User: The target is a TlpA family protein disulfide reductase from Phocaeicola: MYTIDRAPFPDITFYDSEGKGHTFEEFKGYYVYIDIWASWCVPCCKEIPHLQKLEKELRNPAVKFLSISIDRNEKSWKKKIAEMDLQGNQWLNKNNEISSRLNITAIPRFLLYDKDGQLINIDAFRPSNPQTKEMLEKLK

The starting design is a 70-residue minibinder: EDEDEDEEEIDEEALKKLKKLVRKQAKKHGIKVSKKTVDKMARHLANDPEGFKYYNPSFFKETVAELEKQ

Structure prediction before any mutation:
């Protein structure tokens, strides 16, 4: 019996900068490229301009982007959002349950999930890697 | 005027301890780090000390390299 390569995204509630609750069910029907980051993570922040460029240039409407911050300090997270003019889906997981549930011990980390919310890649290429756009454009 | 000083206020004793941790990690990995970079890294940790658990050699080297280039 094969072990599951396609584990479902964990059932976690996240909060956006306005305090609204979100779950991954909102992305059902789409591939989701996920950025796990924190405002104190300098290498994560270095990827942000590349992520913004990737999101603007990608020509595949089947793909959505999600950034999940593990900042415990909400003010630091919001300050970074404003400083870098971060757009799109910006969710906070203050208790860092996401890292625990996925056994993530290093960031920057990028994940890819399929249209049914199943894991495709727990360690996807970074936005600054040119292969990332190529891979995402091929998803149907 | 009431200003929120929470994000600017850092415990000096905690900051001193965090700077020592950064210097110790730099020495452990053989990385030369400027005083300015040590201060920046320590201040990031002061607001979110759990971040230190991600200070493996690769993360640390990448962080220092980026901060030294500023």

How does it sit?

Model: The binder's His44, Asp48, Tyr54 and Phe59 gather around target Trp40. Its fifth helix lies across target Val42 and Pro43, with salt bridges to target Lys46 and Arg126. All structures and binding effects here are computed, not measured.

User: Binder Phe59 rests against target Trp40, Cys41 and Pro43. What happens to binding on swapping phenylalanine 59 to tyrosine?

Model: It likely stays put, so Phe59 remains. Tyrosine keeps the same partners, suggesting either ring serves. Binder Asn47 also gains a hydrogen bond to target Asn73.

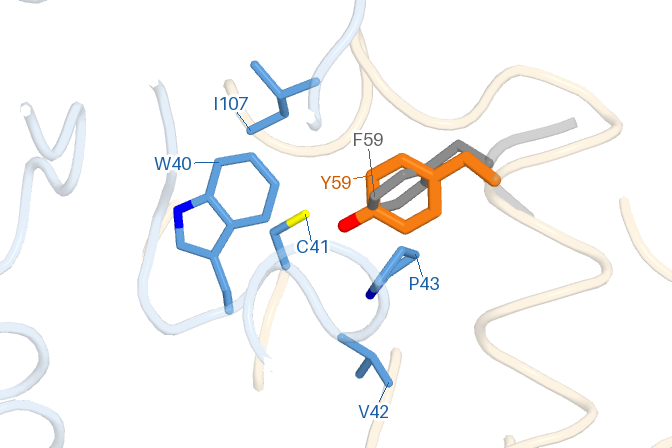
Phenylalanine 59 to tyrosine, with the old side chain gray, the new one orange, and target residues including Trp40 and Pro43 blue. Only one of the repeated predictions is pictured each time, with dashes for its possible hydrogen bonds; the text goes by what most predictions agree on, which may be fewer bonds.

User: Binder Tyr54 touches target Trp40, Ile70 and Thr105 through Ile107, and hydrogen-bonds to Asn96. Binder Glu62 touches target Pro43 and pairs with Arg126. Would tyrosine 54 to histidine plus glutamate 62 to asparagine destabilise the complex?

Model: Yes, it is likely destabilised. No reliable pose emerges. The smaller ring or the lost charge could be responsible.

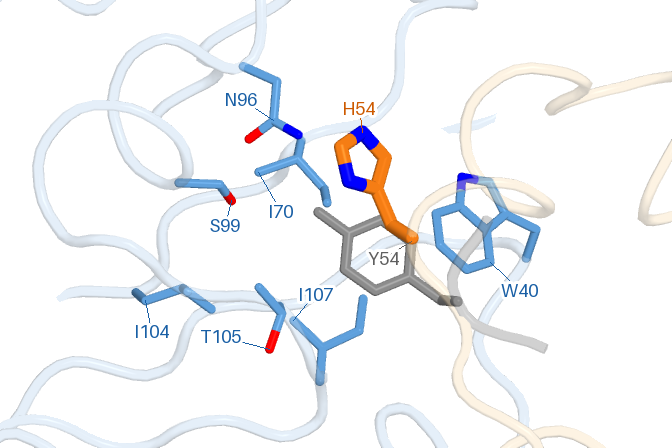
Tyrosine 54 to histidine, overlaid on the earlier pose beside target Trp40, Ile70 and Asn96.

User: Binder Glu7 grazes target Lys75 and Lys79. Would you keep or drop glutamate 7 to alanine?

Model: Either way, predicted binding holds, so Glu7 stays. Alanine makes no lasting contact, suggesting a peripheral position.

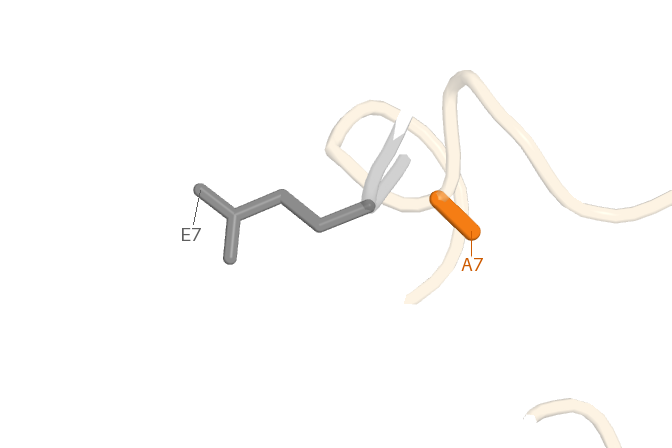
Glutamate 7 to alanine, with no target residue close enough to draw.

User: Binder Asp48 hydrogen-bonds to target Trp40 and the Arg72 backbone, while binder Glu50 salt-bridges that arginine. True or false: aspartate 48 to leucine plus glutamate 50 to isoleucine boosts affinity.

Model: False; predicted affinity stays level, and neither is adopted. The pose shifts: Leu48 brushes target Ile70 and Asn96, Ile50 has no steady partner, and binder Tyr54 loses some packing. New contacts from binder Glu8, Ile10 and Arg43 to target Arg72 may compensate.

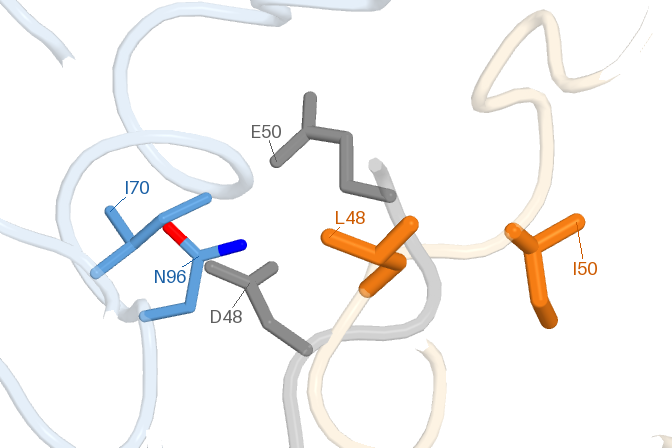
Aspartate 48 to leucine and glutamate 50 to isoleucine, with target Ile70 and Asn96.

User: Binder Thr63 leans on target Val42. Does threonine 63 to valine make a weaker binder?

Model: Yes, it is predicted to be weaker, with no dependable pose. Valine is similar in size, so losing the hydroxyl may be the cost.

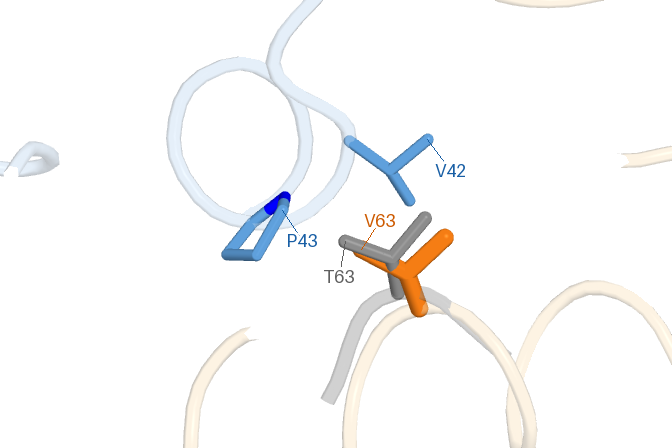
Threonine 63 to valine, beside target Val42 and Pro43.

User: Binder Asp4 has no regular target partner. Predict the effect of aspartate 4 to asparagine on complex formation.

Model: It is predicted to be unaffected, so Asp4 stays. Asparagine finds no partner either. Binder Glu66 loses its packing and salt bridge with target Lys46, hinting that this pairing is dispensable.

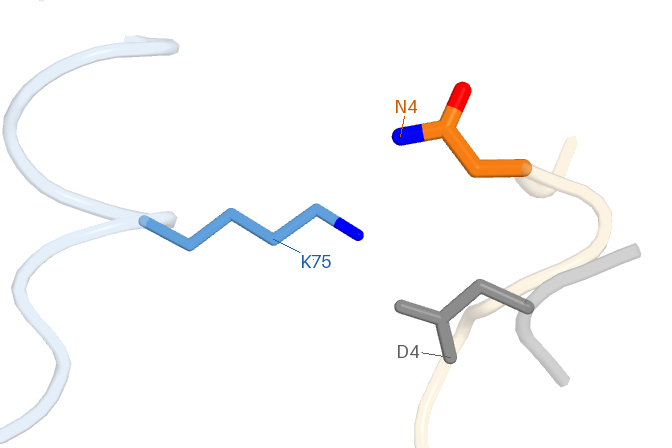
Aspartate 4 to asparagine, with target Lys75.

User: Binder Lys53 skims target Asn96, which hydrogen-bonds to the well-packed binder Tyr54. What happens to binding with lysine 53 to proline plus tyrosine 54 to threonine?

Model: It likely goes down, and the binder cannot be placed confidently. Proline may disturb the helix, and threonine may leave the ring's space unfilled.

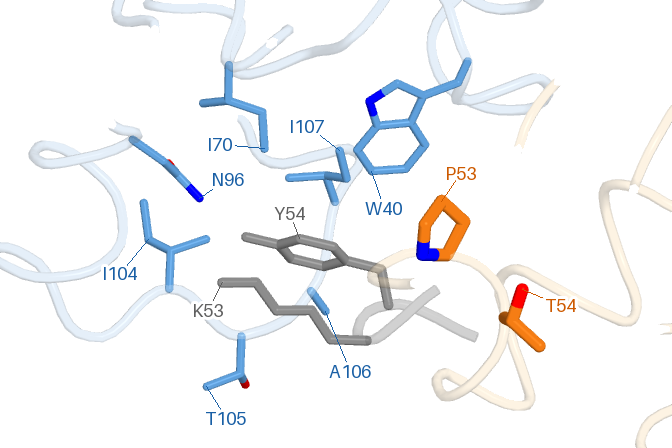
Lysine 53 to proline and tyrosine 54 to threonine, overlaid on the earlier pose near target Trp40 and Asn96.

User: Would glutamate 7 to threonine, at the binder's glancing contact with target Lys75 and Lys79, destabilise the complex?

Model: No, stability likely stays the same, and the swap is left out. Like alanine, threonine makes no steady contact.

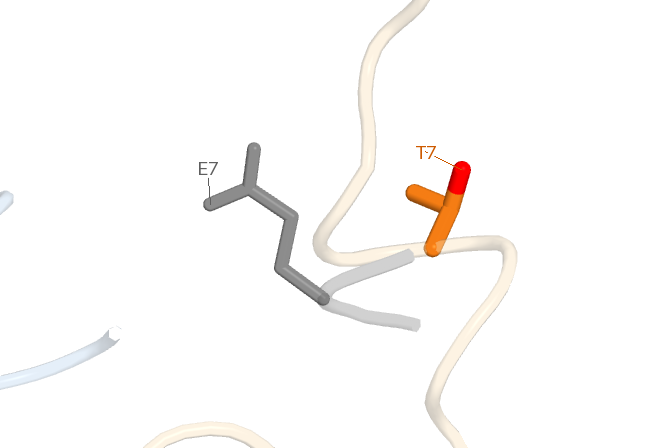
Glutamate 7 to threonine, with no target residue within drawing range.

User: Binder Asn56 brushes target Ala106, and binder Glu62 pairs with target Arg126. Keep or drop asparagine 56 to isoleucine plus glutamate 62 to arginine?

Model: Drop it; predicted binding suffers. The pose is uncertain. The two arginines may repel, though isoleucine could also contribute.

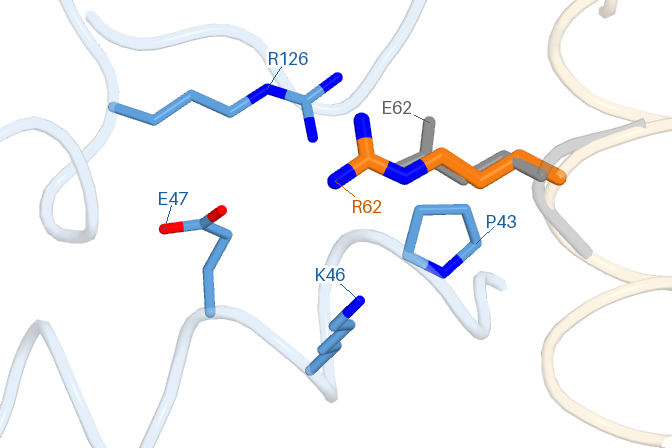
Glutamate 62 to arginine, overlaid on the earlier pose near target Pro43 and Arg126.

User: True or false: glutamate 62 to lysine alone, at that contact with target Pro43 and Arg126, boosts affinity.

Model: False; predicted affinity goes down, with no convincing pose. Replacing a salt bridge with like charges probably explains it.

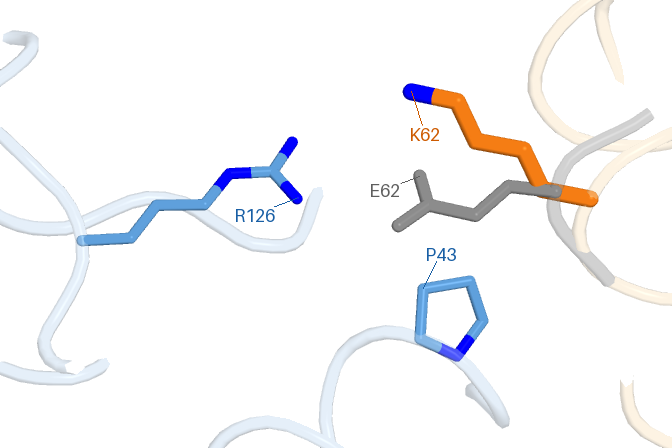
Glutamate 62 to lysine, beside target Pro43 and Arg126.

User: Binder Glu66 touches target Val42 and pairs with Lys46, as binder Glu62 does with target Arg126. Does glutamate 62 to arginine plus glutamate 66 to lysine weaken binding?

Model: Yes, weaker binding is expected, so the starting design remains the best design so far. No clear pose emerges, plausibly because both new side chains would face positive charges.

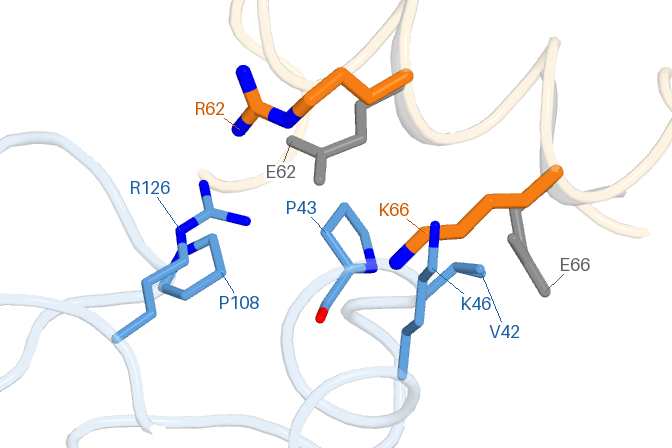
Glutamate 62 to arginine and glutamate 66 to lysine, overlaid on the earlier pose near target Lys46 and Arg126.

User: Binder Glu50 lies against target Arg72 in a salt bridge. Predict the effect of glutamate 50 to histidine.

Model: Complex formation is predicted to be favoured, making this the best design so far. Histidine keeps the packing without the salt bridge. Its ring may suit arginine's flat end, but the contacts alone don't explain the gain.

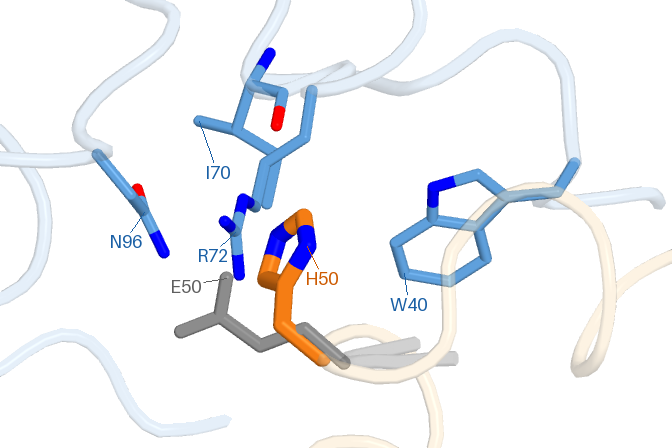
Glutamate 50 to histidine, with target Trp40, Arg72 and Asn96.

User: With His50 in place, what happens on swapping glutamate 66 to isoleucine, where the binder meets target Val42 and Lys46?

Model: Binding likely goes up, and the swap carries forward. Isoleucine gives up the salt bridge but touches target Val42, Pro43 and Lys46, probably suiting this largely nonpolar patch. Binder Tyr55 also reaches target Trp40, and binder Lys69 no longer sits near the like charge of target Lys46.

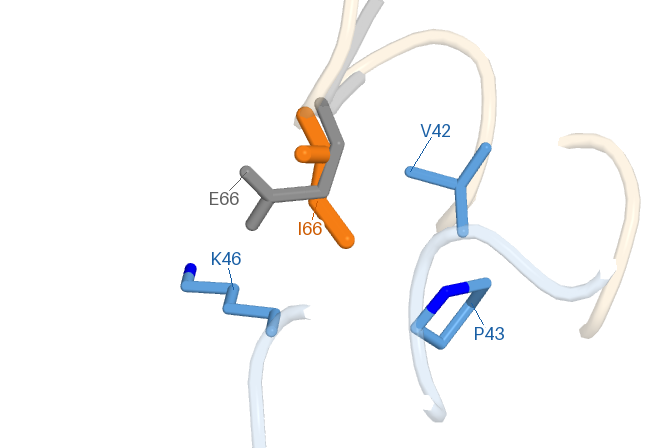
Glutamate 66 to isoleucine, beside target Val42, Pro43 and Lys46.

User: Would threonine 63 to serine, at the binder's contact with target Val42, destabilise that complex?

Model: No, stability likely stays the same, so Thr63 remains. Serine keeps the contact. Unlike valine, it also keeps a hydroxyl, which supports a role for that group.

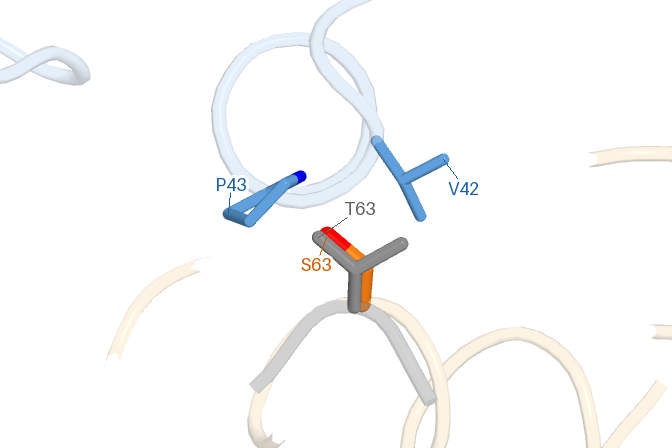
Threonine 63 to serine, beside target Val42 and Pro43.

User: Binder Glu62 pairs with target Arg126, and binder Ile66 covers target Val42, Pro43 and Lys46. Keep or drop glutamate 62 to aspartate plus isoleucine 66 to tyrosine?

Model: Drop it; predicted binding suffers greatly. The variant has no trustworthy pose. Aspartate may be too short, tyrosine too bulky, or both.

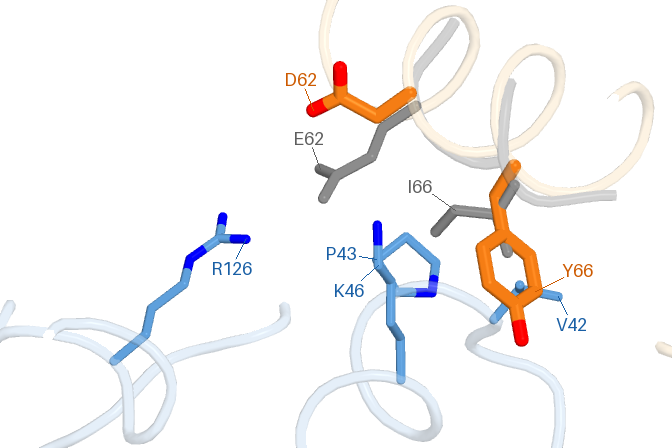
Glutamate 62 to aspartate and isoleucine 66 to tyrosine, with target Val42, Lys46 and Arg126.

User: Binder Gln25 has no steady target contact, and binder Gly51 just grazes target Trp40. True or false: glutamine 25 to arginine plus glycine 51 to alanine boosts affinity.

Model: True, predicted affinity rises greatly, and both join the best design so far. Ala51 nestles against target Trp40, while Arg25 finds no target partner. Binder His44 gains a hydrogen bond to that tryptophan's backbone, and binder Tyr55 loses touch with it. Alanine may fill a gap and steady its helix, but neither swap is tested alone.

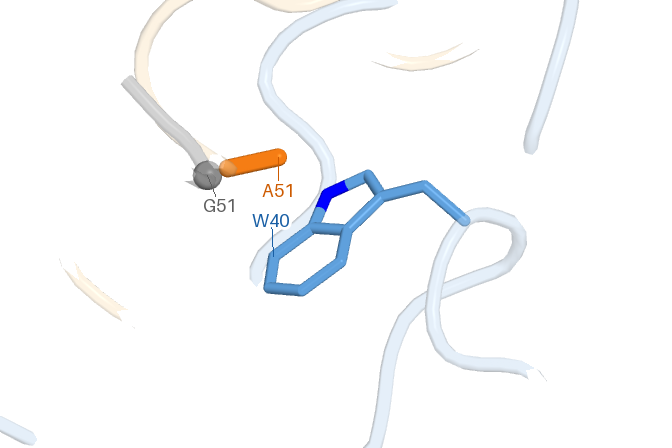
Glycine 51 to alanine, beside target Trp40.

User: Binder His44 now both touches and hydrogen-bonds to target Trp40. Does histidine 44 to leucine make a weaker binder?

Model: Yes, it is predicted to be weaker. Leucine keeps the packing but cannot make the hydrogen bond, the likely reason.

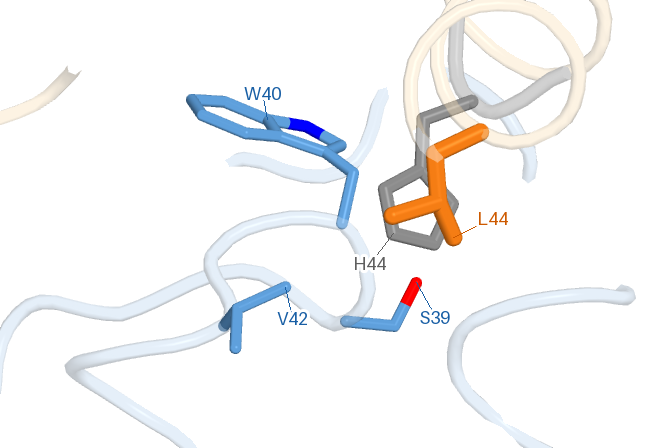
Histidine 44 to leucine, with target Ser39, Trp40 and Val42.

User: Which design is best overall?

Model: The variant with Arg25, His50, Ala51 and Ile66, predicted to bind far better than the start: EDEDEDEEEIDEEALKKLKKLVRKRAKKHGIKVSKKTVDKMARHLANDPHAFKYYNPSFFKETVAILEKQ

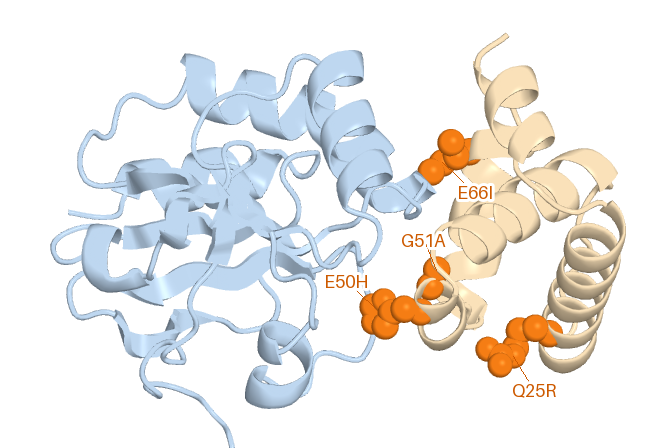
The final complex, target pale blue and binder pale orange, with changed side chains as orange spheres.

User: What does this target want from a binder?

Model: The predictions favour surrounding target Trp40 with a hydrogen-bonding histidine at binder position 44, aromatic rings at 54 and 59, and alanine at 51, whose benefit appears only in a variant that also carries Arg25. Binder His50 suits target Arg72 and, in the final model, also hydrogen-bonds to target Asn96.

Along the binder's fifth helix, they favour glutamate at 62 facing target Arg126, a small hydroxyl-bearing residue at 63, and isoleucine at 66 over target Val42 and Pro43. They argue against positive charge at binder position 62, valine at 63 and leucine at 44. Less certainly, since these come in paired swaps, they also discourage shrinking Tyr54 or Glu62 and putting tyrosine at 66.